# Designing a nanobody against a putative Bacteroidota endonuclease

The target, a putative endonuclease from Bacteroidota: MKTLGTHNYYVYILTNKYKTVLYTGVTNDLKKRLYWHQNPEAIDKNFTFRYKCFFLIYFELFADIDTAIAREKQIKGWIRSKKDNLINEFNPKWKFLNDEI

The starting nanobody, with both chains numbered sequentially: QVQLVESGGGLVQAGGTLKLSCAASGSISSFFVLAWYRQAPGKQRELVASIPIGILPYYADSVKGRFTISKDNAENTLYLRMNSLKPEDTAVYYCKASEILGGGMYYYWGQGTQVTVSS

None of these binders was made or tested, and all structures and binding effects are predictions.

## Round 1: K96R

What would you expect K96R to do to binding, if anything? It is predicted to strengthen it, so Arg96 is carried forward. In the binder's CDR3, lysine and arginine both form a salt bridge with the target's Glu89. The binder's Ile53 also gains contact with the target's Leu4, but the source of the improvement is unclear.

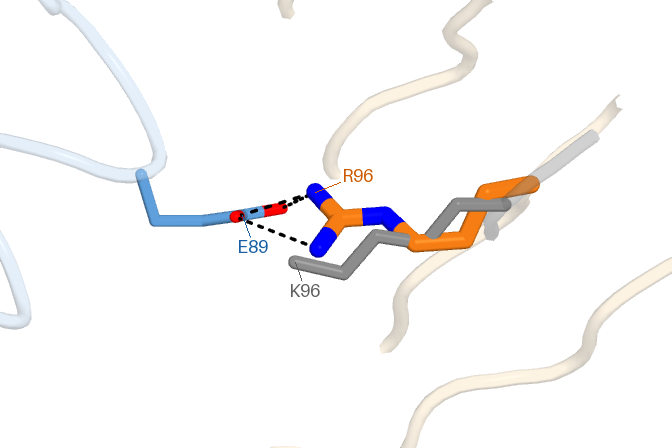
K96R near the target's Glu89, with the old side chain gray, the new one orange and target residues blue. Throughout, dashed lines are the polar contacts of just the one model drawn; the discussion ignores those that don't recur across predictions.

## Round 2: I53M

Will I53M let the binder engage the target more strongly? No, far less strongly, the prediction says. Ile53 in CDR2 rests against the target's Leu4 and Leu61, whereas methionine only grazes the target's Phe59 and Phe90. The binder's Phe32, Val33 and Ile55 each lose a contact too, suggesting that a long, unbranched chain fits poorly.

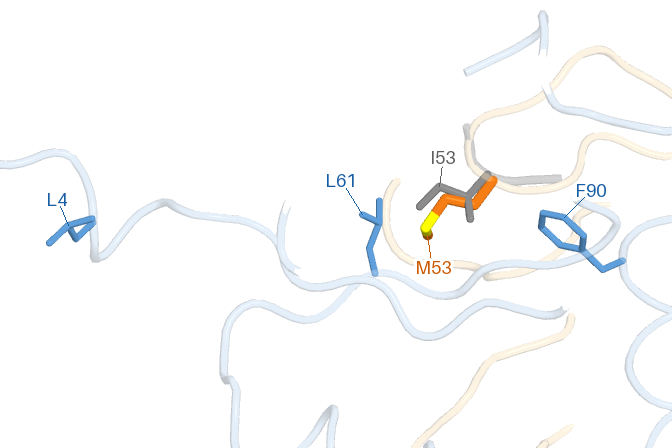
I53M with the target's Leu4, Leu61 and Phe90.

## Round 3: G54L

Should I prioritize G54L when choosing which binders to make? Yes, predicted binding rises, and Leu54 joins the running best. Glycine at this CDR2 position hardly reaches the target, while leucine lies against the target's Lys2, Leu4, Phe59 and Leu61. Covering this largely hydrophobic patch apparently outweighs the losses elsewhere: the binder's Val33 and Ser98 loosen from the target's Glu89, and its Gly103 loses a backbone hydrogen bond to the target's Arg71.

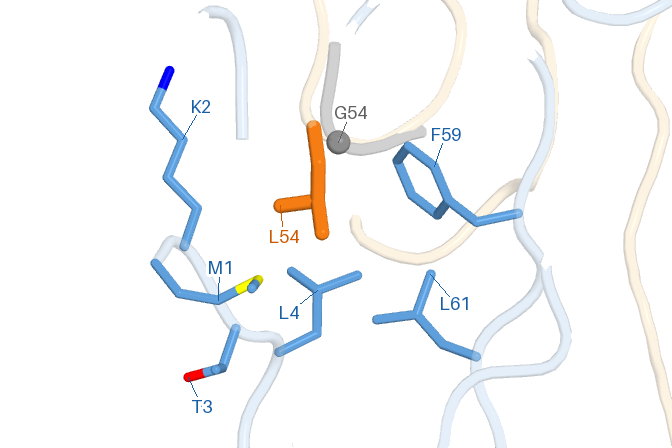
G54L with the target's Lys2, Leu4, Phe59 and Leu61.

## Round 4: I100H

Is I100H expected to increase affinity? No, a decrease is expected. Ile100 in CDR3 sits against the target's Glu60 and Phe62. Histidine keeps the Phe62 contact and hydrogen bonds to Glu60, but that bond may not repay the cost of taking polar groups out of water.

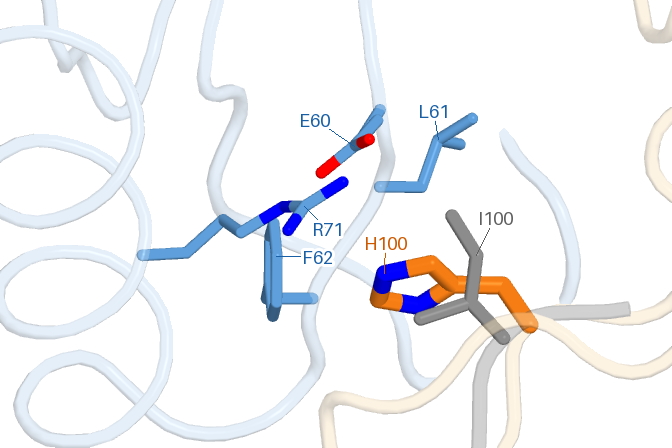
I100H with the target's Glu60 and Phe62.

## Round 5: P52F

What does P52F do to affinity? It lowers predicted affinity sharply. Pro52 in CDR2 touches the target's Phe90, and with phenylalanine the binder has no reliable placement. The larger ring may not fit, or the loop may need proline's rigidity.

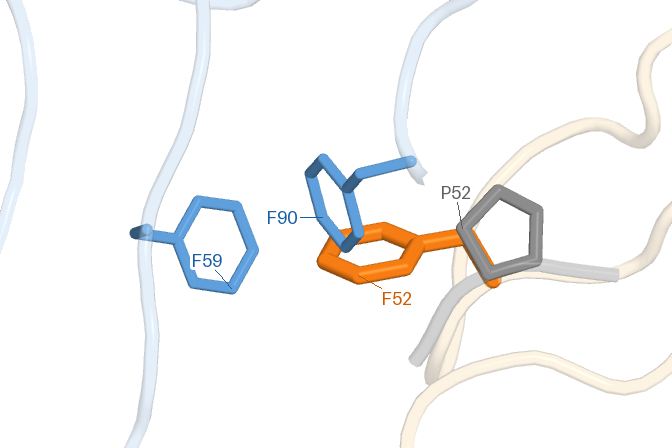
P52F laid onto the earlier design's pose, with the target's Phe59 and Phe90.

## Round 6: S98R

How would you expect S98R to affect binding? It probably weakens it greatly. Ser98 in CDR3 only brushes the target's Glu89. Arginine could in principle pair with that acid, yet the modelled complex becomes uncertain, perhaps because so long a side chain has no room.

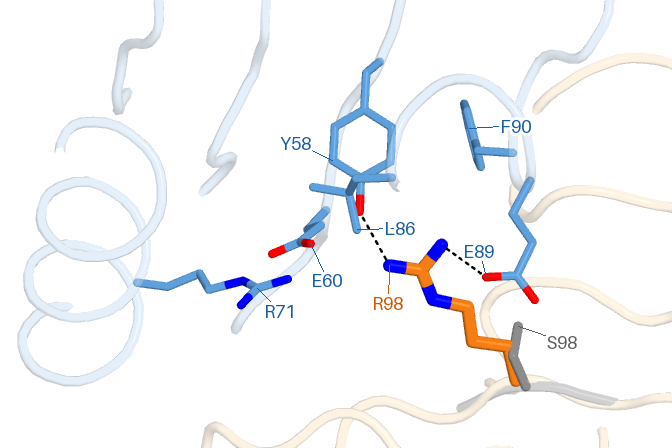
S98R with the target's Glu60, Leu86, Glu89 and Phe90.

## Round 7: V33T

Will V33T give the binder a firmer hold? No, a much weaker one is predicted. Val33 in CDR1 leans on the target's Phe90, and the threonine variant finds no dependable binding position. The two side chains are nearly the same shape, so the likely trouble is a hydroxyl in a hydrophobic spot.

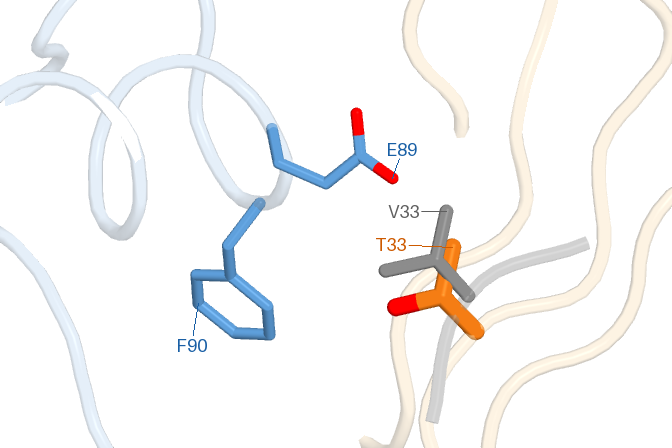
V33T with the target's Glu89 and Phe90.

## Round 8: F32R

Should I put F32R high on my list? There is no particular reason to, as predicted binding is about the same, and Phe32 stays. In CDR1, it contacts the target's Tyr58, Glu60 and Phe90. Arginine gives up Glu60, keeps the other two, hydrogen bonds to the target's Tyr58 and Leu86 backbone, and forms a salt bridge with its Glu89. The binder's Tyr107 also meets Glu89. The cost of burying a flexible, charged chain may cancel these gains.

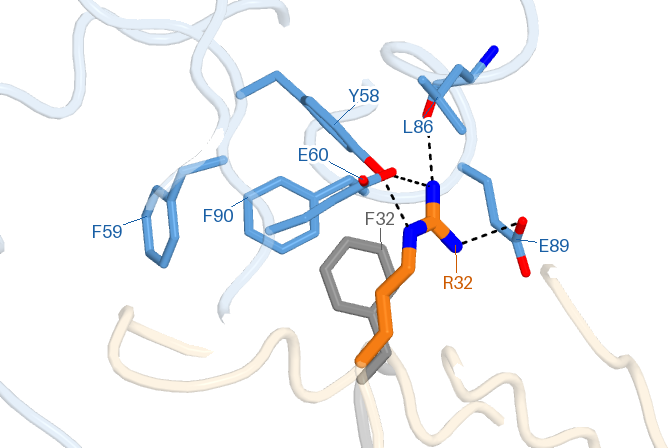
F32R with the target's Tyr58, Leu86, Glu89 and Phe90.

## Round 9: F32H

Is F32H expected to raise affinity? Yes, an increase is expected, and His32 enters the running best. Histidine keeps phenylalanine's contacts with the target's Tyr58, Glu60 and Phe90 and adds a hydrogen bond to that tyrosine. A compact ring seems to supply the bond without spoiling the fit. Meanwhile the binder's Leu54 shifts from the target's Leu4 to its Thr3.

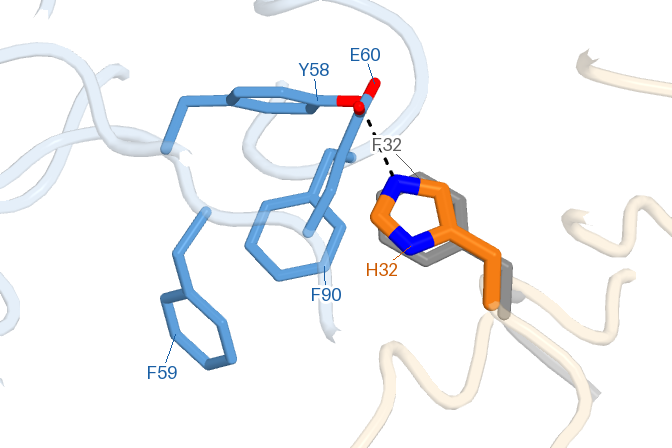
F32H with the target's Tyr58, Glu60 and Phe90.

## Round 10: G102A

What does G102A do to affinity? Nothing meaningful in the prediction, so Gly102 remains. With either residue, this CDR3 position merely skims the target's Thr67, and the added methyl appears to find little to grip.

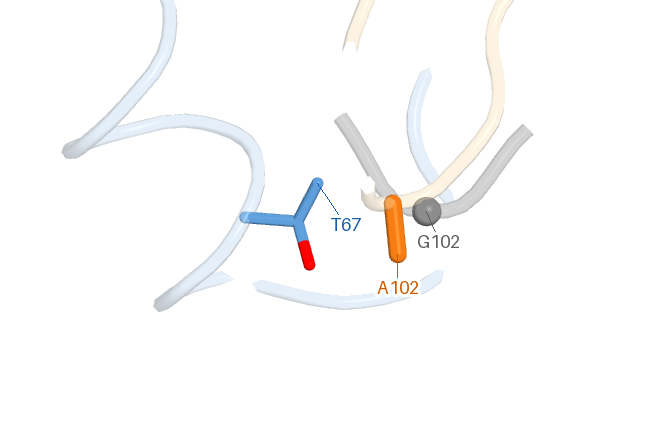
G102A with the target's Thr67.

## Round 11: R96K

What would you expect from R96K? Probably no real change in binding, so Arg96 stays. The restored lysine makes no stable target contact, losing the salt bridge to the target's Glu89, while the binder's Tyr107 gains a hydrogen bond to that acid. This may compensate, and it suggests that arginine's advantage in round 1 depends on the surrounding design.

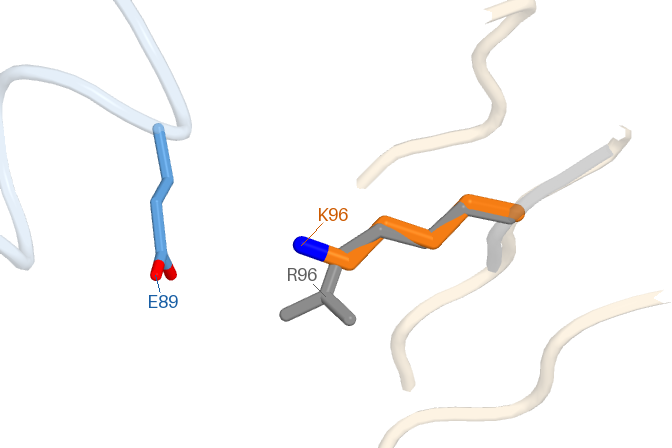
R96K with the target's Glu89.

## Round 12: I53V

Will I53V let the binder engage more strongly? No, it is predicted to bind about as strongly, and Ile53 is retained. Valine loses the target's Leu4 but still meets its Leu61. Unlike methionine, it shares isoleucine's branching near the backbone, which may preserve the fit.

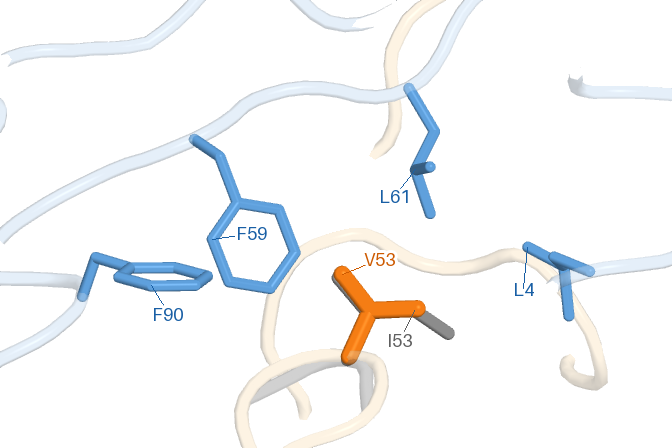
I53V with the target's Leu4 and Leu61.

## Round 13: H32Y

Should I prioritize H32Y? No, predicted binding falls steeply. Tyrosine keeps histidine's contacts, including the hydrogen bond to the target's Tyr58, and also touches the target's Phe59 and hydrogen bonds to its backbone. The binder's Leu54 loses the target's Thr3, but the contacts do not explain so large a drop. Since phenylalanine is tolerated, the extra hydroxyl may strain the fit.

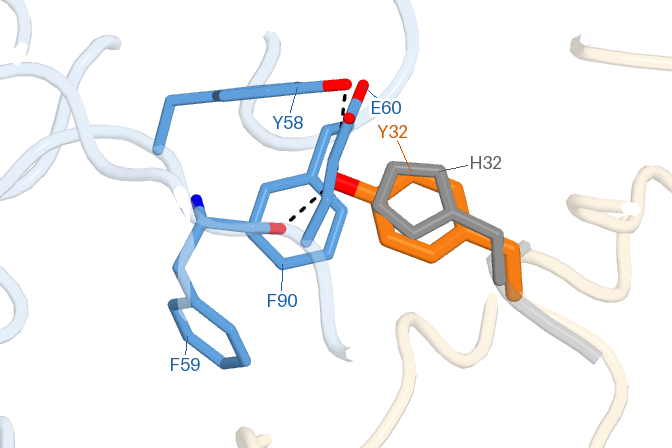
H32Y with the target's Tyr58, Phe59, Glu60 and Phe90.

## Round 14: L56V

Is L56V expected to increase affinity? No, little change is expected, and Leu56 stays. Both residues at this CDR2 position touch the target's Glu100 and hydrogen bond to it through the binder's backbone, an interaction that need not depend on side-chain length.

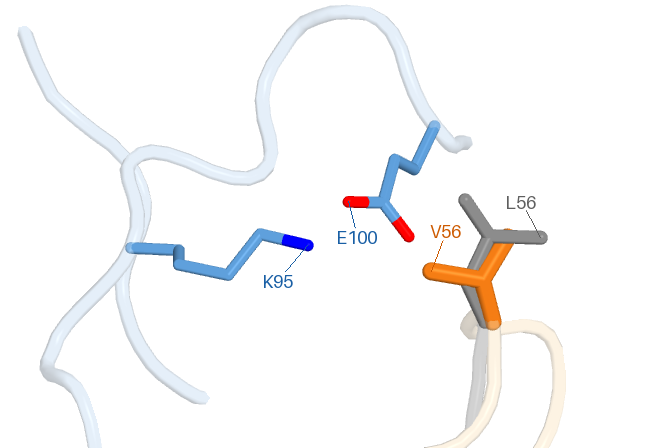
L56V with the target's Lys95 and Glu100.

## Round 15: I55Y

What does I55Y do to affinity? It lowers computed affinity considerably. Ile55 in CDR2 nestles among the target's Phe59, Phe90, Leu97 and Glu100. Tyrosine gains a hydrogen bond to Glu100 but leaves both phenylalanines. The binder's Leu56 also loses its hold on Glu100, and its Leu54 loses the target's Thr3, as though the bulky ring displaces the loop.

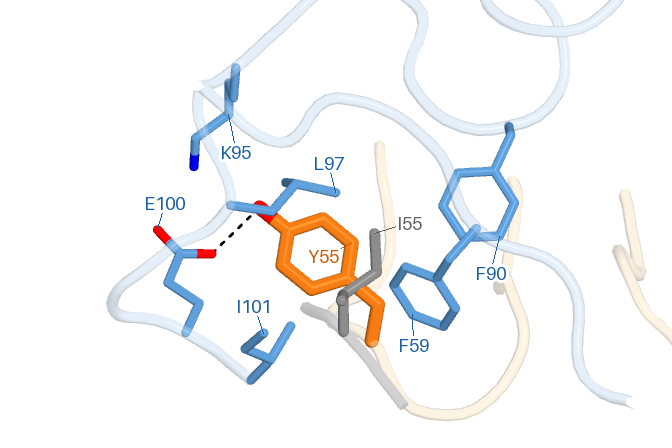
I55Y with the target's Phe59, Phe90, Leu97 and Glu100.

## Round 16: I53S

What effect would you expect I53S to have on binding? It probably weakens it. Isoleucine's packing against the target's Leu4 and Leu61 gives way to glancing contacts with these and the target's Phe59 and Phe90. The binder's Leu54 regains Leu4, but serine seems too small and polar to fill the space.

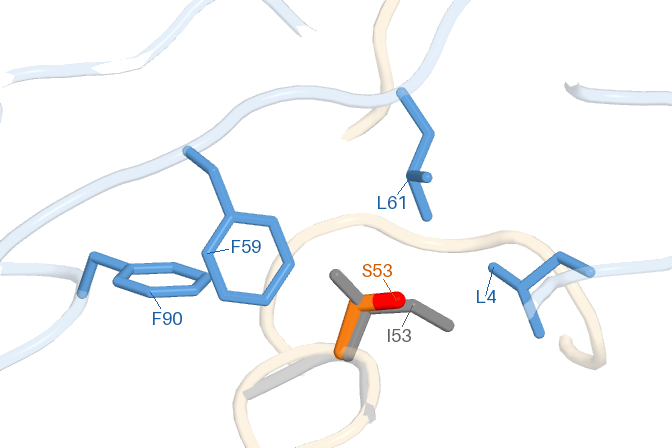
I53S with the target's Leu4, Phe59, Leu61 and Phe90.

## Round 17: Y107H

Will Y107H strengthen the binder's grip? No, the modelled grip is about the same, so Tyr107 is kept. This CDR3 tyrosine lies against the target's Glu89, and histidine hydrogen bonds to it instead, in what looks like an even exchange.

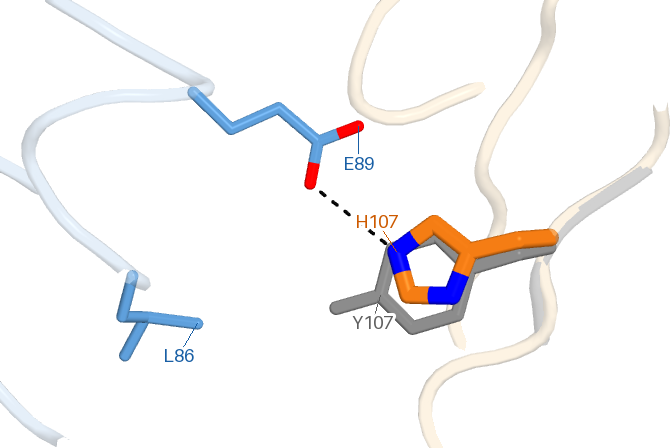
Y107H with the target's Leu86 and Glu89.

## Round 18: Y107F

Should I favor Y107F when choosing binders? Not especially, since predicted binding is essentially unchanged, and Tyr107 again stays. Phenylalanine makes only faint contact with the target's Glu89, while the binder's Met105 picks up the target's Leu86. Tyrosine's hydroxyl therefore seems dispensable.

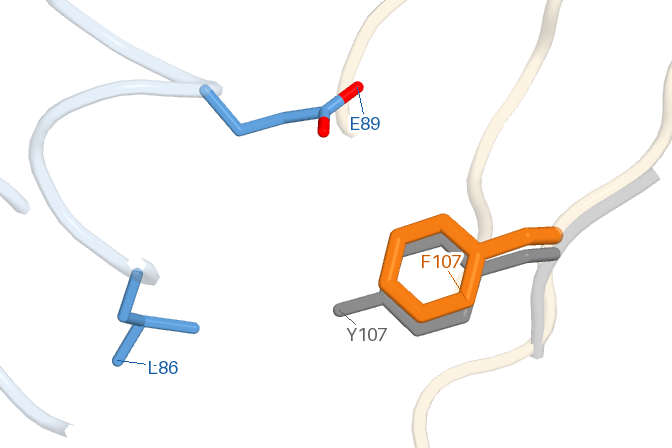
Y107F with the target's Leu86 and Glu89.

## Round 19: I55V

Is I55V expected to increase affinity? No, no real change is expected, and Ile55 remains. Valine loses the target's Leu97 but keeps its Phe59, Phe90 and Glu100. Set beside the tyrosine result, this suggests that contact with the two phenylalanines matters more than reaching Leu97.

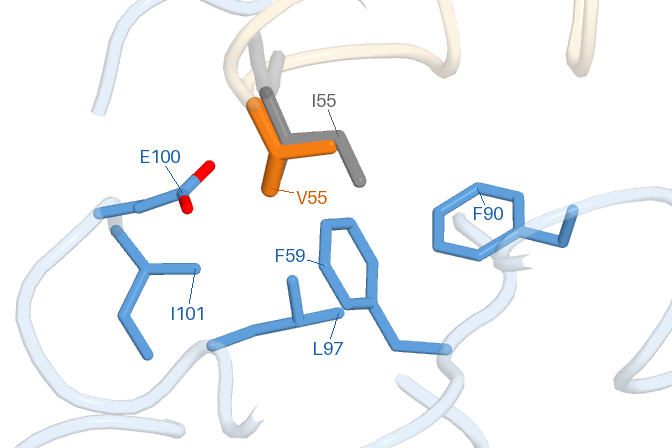
I55V with the target's Phe59, Phe90, Leu97 and Glu100.

## What this target wants from a binder

The best design overall carries F32H+G54L+K96R and is predicted to bind far better than the starting nanobody, with a confidently modelled interface.

Its sequence: QVQLVESGGGLVQAGGTLKLSCAASGSISSFHVLAWYRQAPGKQRELVASIPILILPYYADSVKGRFTISKDNAENTLYLRMNSLKPEDTAVYYCRASEILGGGMYYYWGQGTQVTVSS

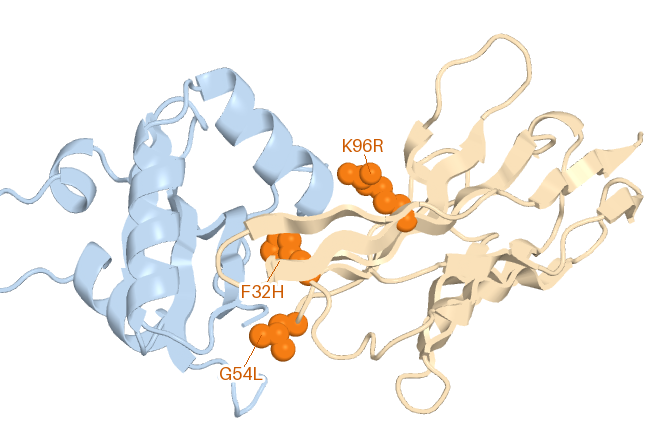
The final complex, with the target pale blue, the binder pale orange and the side chains that differ from the start as orange spheres.

The predictions favor hydrophobic packing on the target's Phe59, Leu61 and Phe90, largely from CDR2. On the binder, that means proline at 52, isoleucine or valine at 53 and 55, and leucine rather than glycine at 54, supported by Val33 in CDR1. Histidine does best at binder position 32, where it combines ring packing with a hydrogen bond to the target's Tyr58. In CDR3, isoleucine is preferred to histidine at 100.

Around this core, the binder's Arg96 pairs with the target's Glu89, though lysine does about as well in the improved design. Binder positions 56, 102 and 107 tolerate the substitutions tried. The framework's Leu47 and Asp61 and the binder's own Tyr58 meet the target's Pro92 or Lys93, but their importance is untested.

The predictions disfavor bulkier or longer side chains at several binder positions (Tyr32, Phe52, Met53, Tyr55 and Arg98) and polar replacements for hydrophobic ones (Thr33, Ser53 and His100). An extra hydrogen bond is no guarantee of better predicted binding, and it appears to help only when the side chain also fits.